Review of an antibody Fv designed against NrdH-redoxin

The starting design was an antibody Fv whose loops gathered around one exposed loop of NrdH-redoxin, a small redox protein from Methanomicrobiales. The structures and outcomes here were computed rather than measured, so every effect on binding is a prediction.

Target sequence: MGAGFIVYTLEFCPRCEILKEFLSNRQISYTIADMSSAKALTELRMNGVFVQEAPVLQSGKKFLTSKDLFTGDQVNEETVLQLC

Starting design: VH: DVQLQESGPSLVKPSQTLSLTCSVTGDSDGFGSWSWIRKFPGNRLEYMGYVNVFGVTHYNPSLKSRISITRDTSKNQYYLDLNSVTTEDTATYYCANERHGYWGQGTLVTVSA VL: DIVLTQSPATLSVTPGNSVSLSCRASQSVSKHLHWYQQKSHESPRLLIKAASERLSGIPSRFSGSGSGTDFTLSINSVETEDFGMYFCQQTYLGVLTFGGGTKLEIK

Predicted starting complex, target first:
Amino acid sequence: MGAGFIVYTLEFCPRCEILKEFLSNRQISYTIADMSSAKALTELRMNGVFVQEAPVLQSGKKFLTSKDLFTGDQVNEETVLQLC
Amino acid sequence: DVQLQESGPSLVKPSQTLSLTCSVTGDSDGFGSWSWIRKFPGNRLEYMGYVNVFGVTHYNPSLKSRISITRDTSKNQYYLDLNSVTTEDTATYYCANERHGYWGQGTLVTVSA
Amino acid sequence: DIVLTQSPATLSVTPGNSVSLSCRASQSVSKHLHWYQQKSHESPRLLIKAASERLSGIPSRFSGSGSGTDFTLSINSVETEDFGMYFCQQTYLGVLTFGGGTKLEIK
């Protein structure tokens, strides 16, 4: 898997900010997809991701939901790093 | 162009519910949330809460027992209800989408007997 | 709650001079601090997002800097249209909060 992640975000999303900071602090490259846009929601739906919360982390064809990514407000570090 | 406009009563009696409507016109694709913010006399701003594209709400804890933010996406309207108002709720009320920097003009609501 | 403390409360300046406005957070907000201008009888206007990103249409004399807990809004060569209130806002954690504001007024 490459270094490129896609982080699906919403406005006013503390977990989104925590995830982005986690990735930035580890110098892991990512791009942002706006989960409030029709384009991003269509992409998630086409990949079988039917969630109503952010963030969602995509690495290639793999998707981790906010439920997968977090315990409370702490990033599940090993889960994310396994995708690197 | 996107425009946000607050509407509702300018005078509300103590103990009543303050109800405001935010009407949004123009292309709001990519708006992820709609916020309510108020400005008290003396220029203090207070963030009241928001509703997002999924209908999930977040409220300022200081208001949480009294506030309700709802939406009607078919009308592109967003509503603020603030219960049991007192004179301390006198303020100018704004609706906003902060990501895009859009704010309504604001509506002054006076709570007075 | 994250408390944002703005200083000074009032800043008097002669047009043409430069000023700096301070916003200090009680705990780190990373770069998720935003600056608003509000003139009398107007809605707040977003100037700077994410500490340093100037919005389209905002004059280049406005700039923002900082991260973590200490943030600065700088206005080079203040113009008469710049007088009014300036607020910082954090969107990082918890309830979103505003600073108490700095009033920029003519000296």

Binder residues carry H: for the heavy chain or L: for the light chain, and residues without a prefix belong to the target. Numbering runs sequentially along each chain and follows no antibody scheme.

The site centered on target Glu11 and Phe12. Glu11 formed hydrogen bonds with H:Gly32, H:Ser33 and H:Asn97 and lay against H:Arg99, while Phe12 was surrounded by H:Ser33, H:Tyr50, H:Glu98 and L:Leu96. On one flank, H:Phe54 rested in a largely hydrophobic patch of Leu10, Met35, Leu41 and Gln52, with H:Gly30 and H:Val53 meeting Ser36 nearby. On the other, L:His32, L:Tyr92 and L:Leu93 covered the helix bearing Pro14, Glu17, Ile18 and Glu21.

The first variant combined H:p.Glu98Leu with L:p.Leu93Ser. The glutamate had lain against Phe12, and the light-chain leucine against Pro14 and Ile18. The pair was predicted to boost binding and became the current lead. H:Leu98 made no consistent contact, and L:Ser93 only grazed Phe12 and Pro14. Elsewhere, H:Arg99 gained a salt bridge to Glu11 and L:Tyr92 reached Pro14, while H:Gly30, H:Gly32 and H:Asn97 lost their hydrogen bonds to the target. Removing a negative charge near Glu11 may have helped, but neither replacement was tested alone.

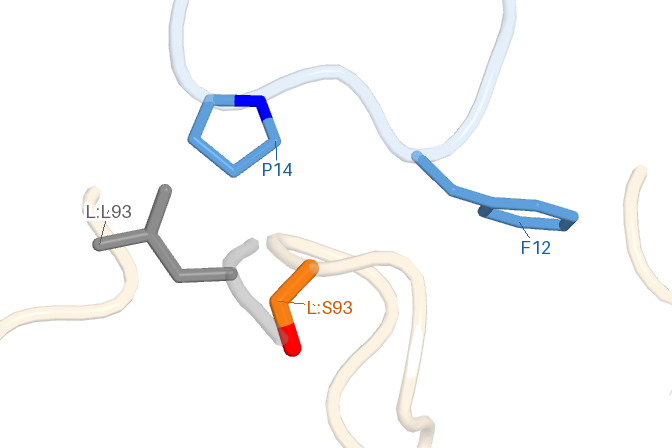
L:p.Leu93Ser beside target Phe12 and Pro14, with the old binder overlaid on the new pose, the old side chain in gray, the new one in orange and target residues in blue. The close-ups each come from a single predicted structure, whose polar contacts are dashed; the text follows the consensus of the predictions, so the two can differ.

The replacement L:p.Tyr92Asn exchanged a CDR-L3 ring that rested on Pro14 and Glu17 for a short amide. It was far inferior by the score, and the current lead was kept. The variant could not be placed reliably on the target. Aromatic faces stack well against proline, and asparagine probably offered too little surface for that role.

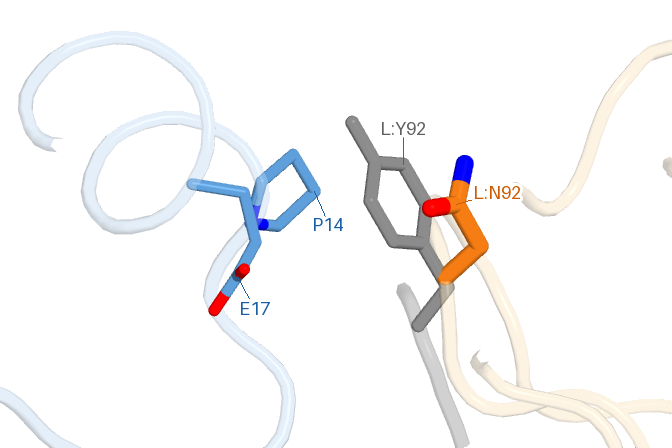
L:p.Tyr92Asn near target Pro14 and Glu17, with the variant overlaid on the earlier design's pose.

Next, L:p.His32Asn was paired with L:p.Gly94Leu. The histidine had lain against Glu17 and hydrogen-bonded to it, whereas the glycine only brushed Phe12. Together they were predicted to diminish binding and were dropped. No dependable model of the complex emerged. Asparagine may have fallen short of Glu17, or leucine may have fitted the loop poorly.

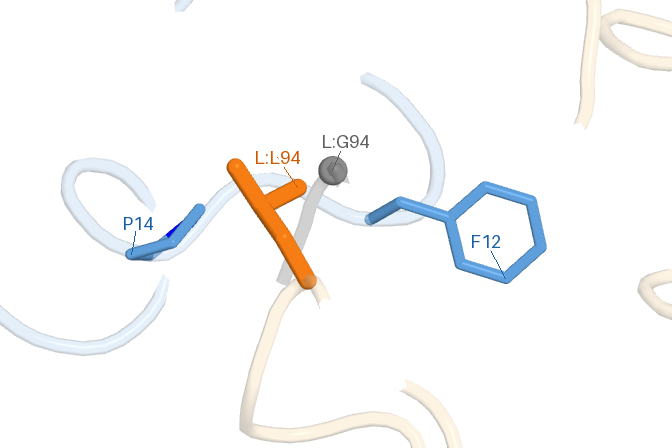
L:p.Gly94Leu beside target Phe12 and Pro14.

With L:p.Tyr92Trp, the ring contacting Pro14 and Glu17 was enlarged. This was predicted to be highly damaging and was not retained. The binding geometry was uncertain, but aromatic character alone was evidently insufficient. Taken with the asparagine result, this suggested a position sensitive to size and shape.

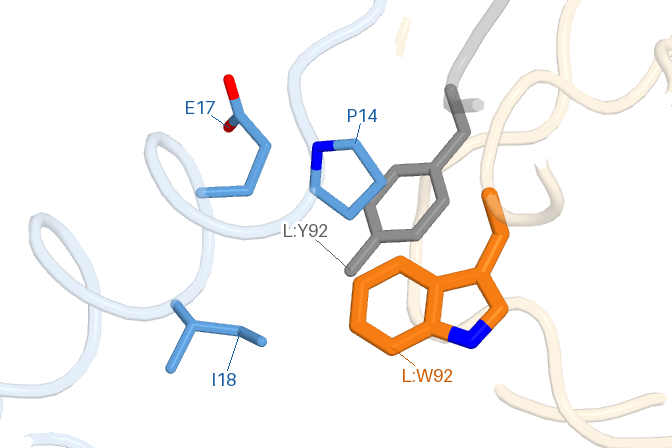
L:p.Tyr92Trp with target Pro14, Glu17 and Ile18.

Another variant joined H:p.Val53Ser, at a contact with Ser36, to L:p.His32Tyr, at the hydrogen bond to Glu17. By the score it was far inferior to the current lead, which stayed in place. Its contacts could not be assigned with confidence. Serine may have supplied too little nonpolar surface, and tyrosine may have been too long to reproduce the histidine's bond.

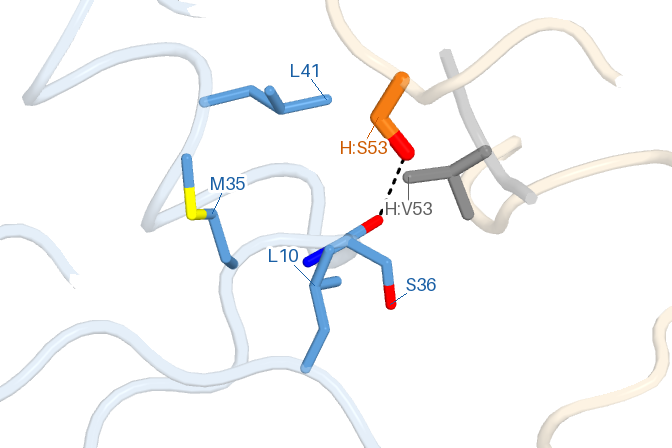
H:p.Val53Ser among target Leu10, Met35, Ser36 and Leu41.

In CDR-L3, L:p.Tyr92Phe and L:p.Leu96Phe altered the tyrosine over Pro14 and Glu17 and the leucine against Phe12. The pair was predicted to be tolerated, with about no net change, and was not adopted. L:Phe96 still met Phe12, but L:Phe92 had no lasting contact. H:Asp29 came against Ser37, while the H:Ser33 side-chain hydrogen bond and H:Arg99 salt bridge to Glu11 disappeared, as did the L:His32 bond to Glu17. These contacts did not readily explain the even result, although phenylalanine may have preserved the loop's shape at L:92 better than asparagine or tryptophan.

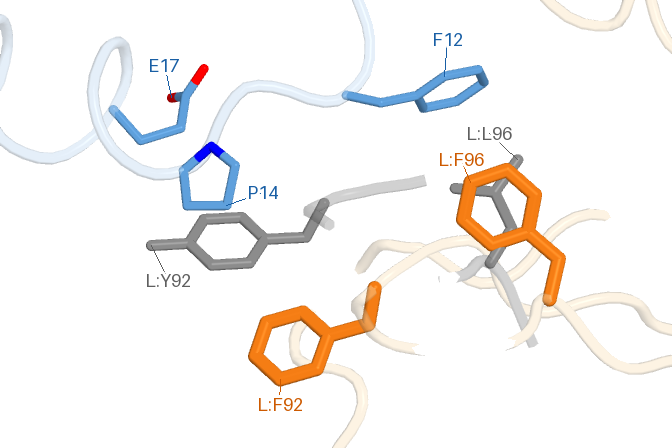
L:p.Tyr92Phe and L:p.Leu96Phe with target Phe12, Pro14 and Glu17.

H:p.Gly32His added a side chain to a CDR-H1 position in faint contact with Glu11 and Ser36. It was predicted to diminish binding sharply, so the glycine stayed. No trustworthy pose was obtained. The loop may have lacked room for a ring, or may have needed a backbone conformation that favors glycine.

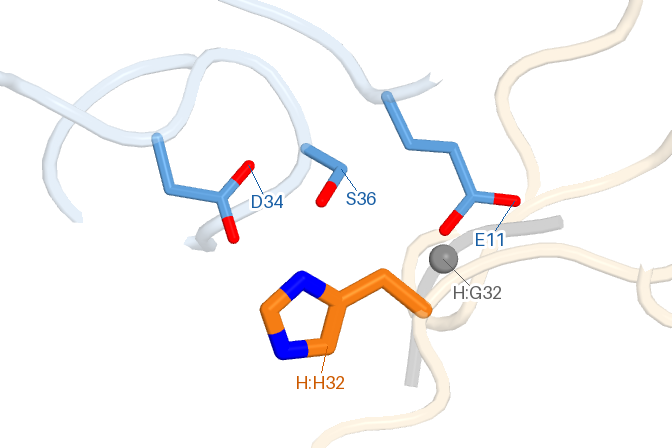
H:p.Gly32His near target Glu11, Asp34 and Ser36.

The CDR-H2 replacements H:p.Val53Ile and H:p.Phe54Leu came together. The valine had touched Ser36, and the phenylalanine had nestled among Leu10, Met35, Leu41 and Gln52. The variant proved far inferior by the score and was set aside. Its placement was unresolved, but since both residues remained hydrophobic, shape probably mattered. Leucine may have covered the patch less well than a flat ring, or isoleucine may have crowded Ser36.

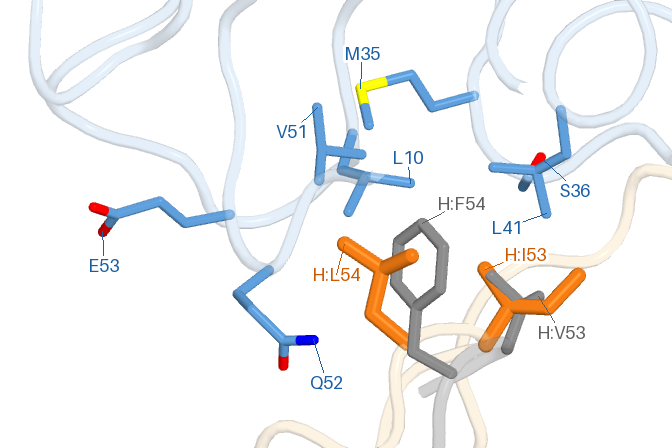
H:p.Val53Ile and H:p.Phe54Leu amid target residues including Leu10, Met35, Ser36, Leu41 and Gln52.

H:p.Phe31Ile, at a marginal contact with Glu11, was then combined with L:p.Tyr92Asn, at the contact with Pro14 and Glu17. The combination was predicted to be severely damaging, and the current lead stood. It yielded no reliable complex. Because the light-chain replacement had caused a large predicted loss by itself, little could be learned about H:Phe31.

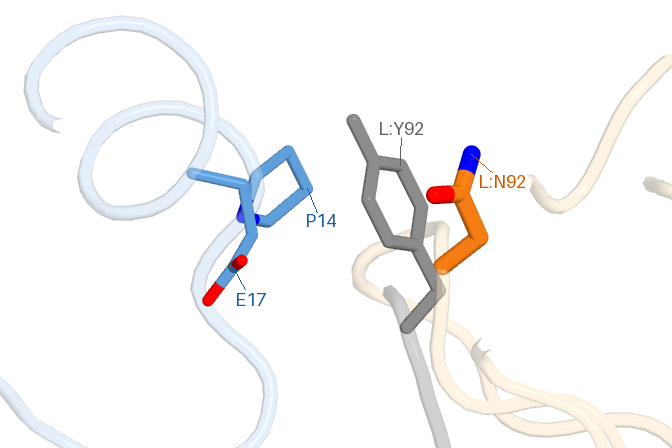
L:p.Tyr92Asn beside target Pro14 and Glu17, with this variant superimposed on the earlier design's pose.

The following variant carried H:p.Tyr50Arg and H:p.Val53Trp, where the old residues had met Phe12 and Ser36, respectively. Predicted binding was greatly diminished, and neither was kept. Without a credible pose, the cause remained open. Arginine put a charge where a ring had flanked Phe12, and tryptophan may have overfilled the valine's space.

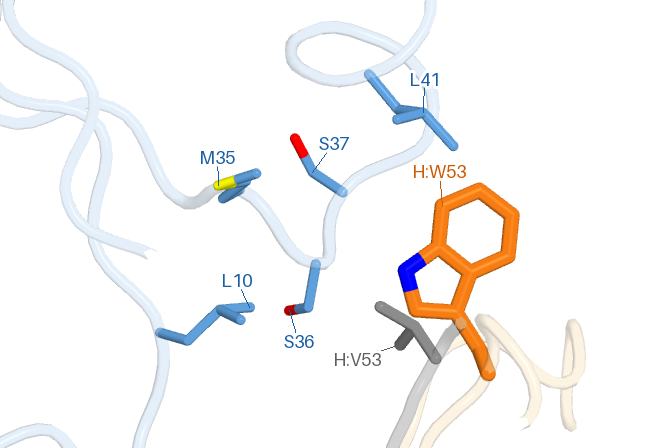
H:p.Val53Trp with target Leu10, Met35, Ser36, Ser37 and Leu41.

In CDR-H3, H:p.Arg99Gln neutralized a residue that, in the current lead, lay along Glu11 and formed salt bridges with both Glu11 and Asp34. The result was inferior by the score and was not carried forward. The glutamine's contacts were uncertain, but losing a positive charge beside these acidic side chains was a likely cause.

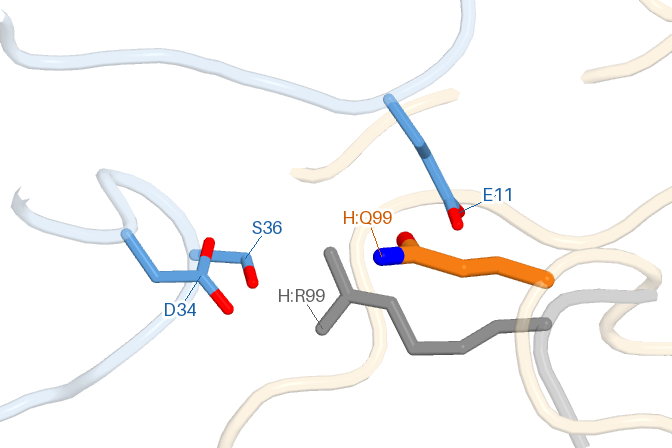
H:p.Arg99Gln facing target Glu11, Asp34 and Ser36.

H:p.Phe54Ile and H:p.Arg99Tyr changed both the ring in the Leu10, Met35, Leu41 and Gln52 patch and the charged partner of Glu11 and Asp34. They were predicted to be very damaging, leaving the current lead unchanged. The Fv found no well-defined position. Lost charge and poorer coverage of the patch were both plausible causes, and their shares could not be separated.

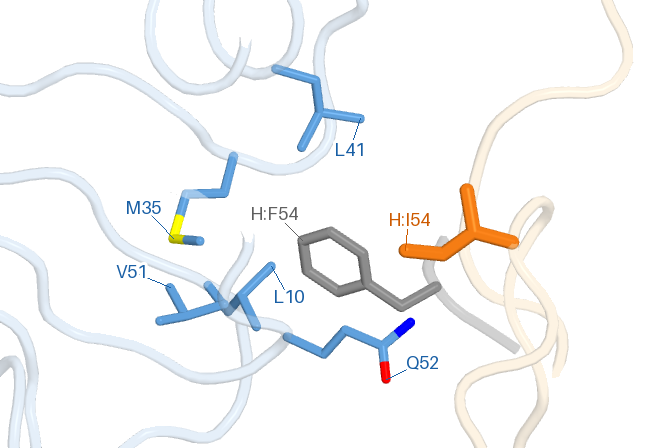
H:p.Phe54Ile among target Leu10, Met35, Leu41, Val51 and Gln52, with the variant overlaid on the earlier design's pose.

H:p.Arg99Lys put a shorter basic side chain in place of the arginine bridging Glu11 and Asp34. This variant was superior by the score and became the current lead. H:Lys99 kept the salt bridge to Asp34, gave up the Glu11 contacts and hydrogen-bonded to Ser36, while the H:Gly30 backbone regained its own bond to Ser36. Alongside the glutamine and tyrosine variants, this suggested that positive charge mattered here, and that lysine's compact amine suited the space by Asp34 and Ser36 better than arginine's broad tip.

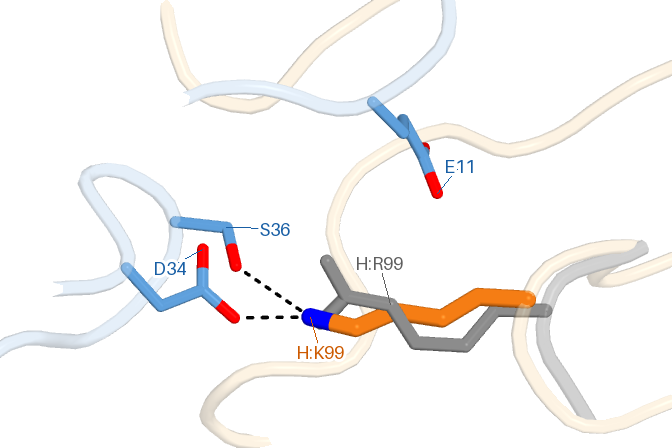
H:p.Arg99Lys facing target Glu11, Asp34 and Ser36.

On that background, H:p.Ser33Ala was combined with H:p.Tyr50Gly. The serine had hydrogen-bonded to Glu11 through both backbone and side chain, and the tyrosine had flanked Phe12. The pair was predicted to diminish binding substantially and was discarded. Although no firm geometry was available, removing the serine hydroxyl and the entire tyrosine ring probably left the central target loop poorly supported.

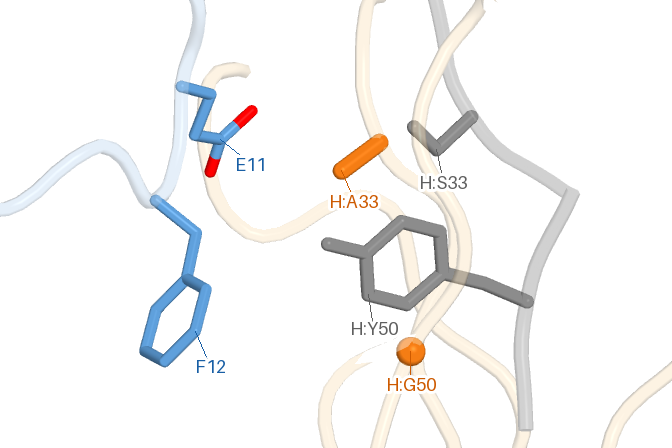
H:p.Ser33Ala and H:p.Tyr50Gly beside target Glu11 and Phe12.

H:p.Ser33His and H:p.Asn52Phe introduced rings at the serine bonded to Glu11 and at an asparagine that skimmed Leu10. This variant was far inferior by the score, so the current lead remained. Its pose was too uncertain to interpret. Either ring could have crowded the target's Leu10 to Phe12 stretch.

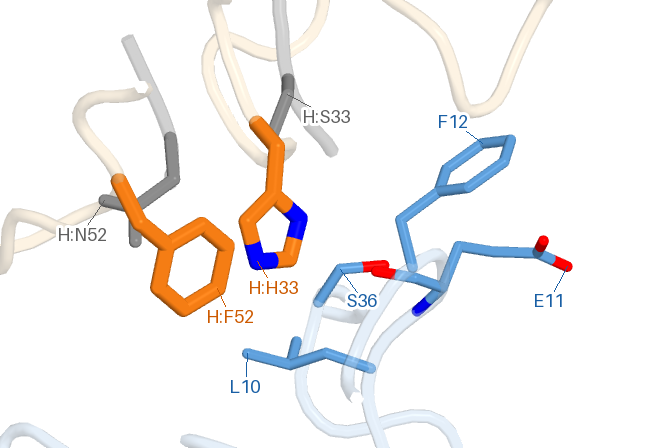
H:p.Ser33His and H:p.Asn52Phe with target Leu10, Glu11, Phe12 and Ser36.

At H:p.Asp29Trp, the original aspartate had formed a hydrogen bond to the backbone of Ala38 in the current lead. The replacement was predicted to be strongly damaging and was not adopted. New contacts could not be established. A carboxylate readily accepts a bond from a backbone amide, which the tryptophan side chain cannot do in the same way, and the added bulk may also have disturbed CDR-H1.

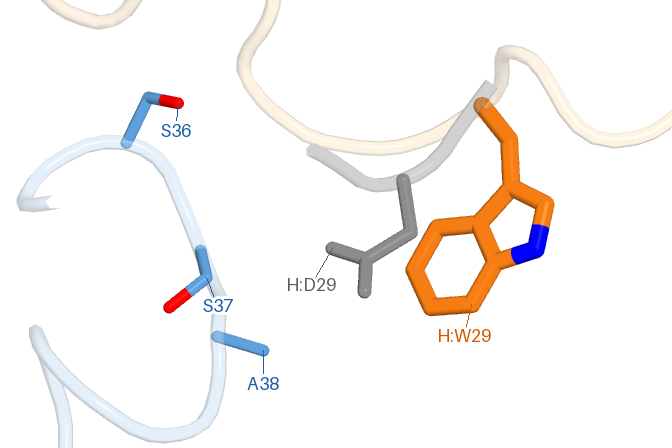
H:p.Asp29Trp near target Ser36, Ser37 and Ala38.

L:p.Gly94His was paired with L:p.Leu96Pro, changing the glycine that brushed Phe12 and the leucine that lay against it. The pair was predicted to be advantageous and became the current lead. L:His94 hydrogen-bonded to the Phe12 backbone and rested on Pro14, while L:Pro96 maintained contact with Phe12. H:Leu98 now reached Phe12 too, and H:Lys99 settled against Glu11 and made a backbone hydrogen bond to it. Histidine may have supplied a polar anchor while proline stiffened the loop, but neither was tested separately.

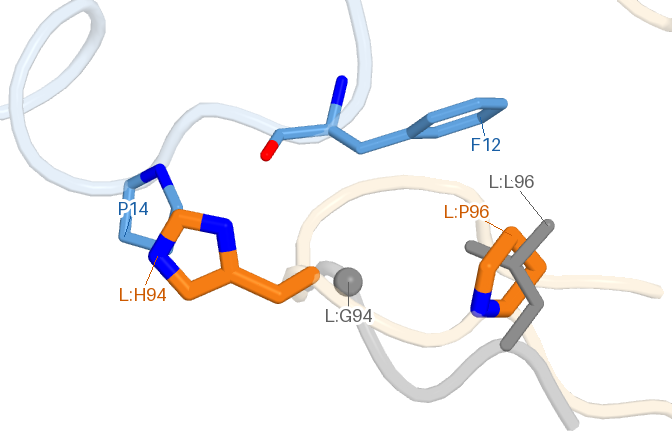
L:p.Gly94His and L:p.Leu96Pro beside target Phe12 and Pro14.

That variant was the best overall and was far superior to the starting design by the score, although its modeled interface carried only moderate confidence. It retained H:p.Glu98Leu, H:p.Arg99Lys, L:p.Leu93Ser, L:p.Gly94His and L:p.Leu96Pro.

Final design: VH: DVQLQESGPSLVKPSQTLSLTCSVTGDSDGFGSWSWIRKFPGNRLEYMGYVNVFGVTHYNPSLKSRISITRDTSKNQYYLDLNSVTTEDTATYYCANLKHGYWGQGTLVTVSA VL: DIVLTQSPATLSVTPGNSVSLSCRASQSVSKHLHWYQQKSHESPRLLIKAASERLSGIPSRFSGSGSGTDFTLSINSVETEDFGMYFCQQTYSHVPTFGGGTKLEIK

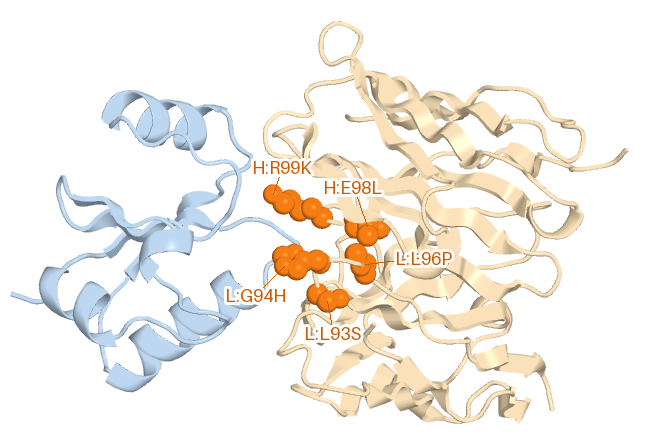
The whole final complex, with the target in pale blue, the binder in pale orange and the side chains that differ from the start as orange spheres.

The predictions favored a binder that enclosed target Phe12 with mostly nonpolar surfaces, supplied by H:Tyr50, H:Leu98, L:Thr91 and L:Pro96, while L:His94 bonded to its backbone. The acidic region around Glu11 and Asp34 called for a positive charge at H:99, with lysine preferred over arginine. The best models kept small residues at H:32 and H:33 beside Glu11, and hydrogen bonds from H:Asp29 and the H:Gly30 backbone to Ala38 and Ser36. On the flanks, they kept H:Phe54 in the hydrophobic patch with the compact H:Val53 beside it, a tyrosine-sized ring at L:92 over Pro14, and L:His32 as a polar partner for Glu17.

Single replacements gave the clearest predicted warnings, against a neutral amide at H:99, bulky rings at H:29 or H:32, and asparagine or tryptophan at L:92. More tentatively, because the evidence came from paired replacements, the predictions also disfavored removing the rings at H:50 and H:54 or altering H:Ser33, H:Val53 and L:His32.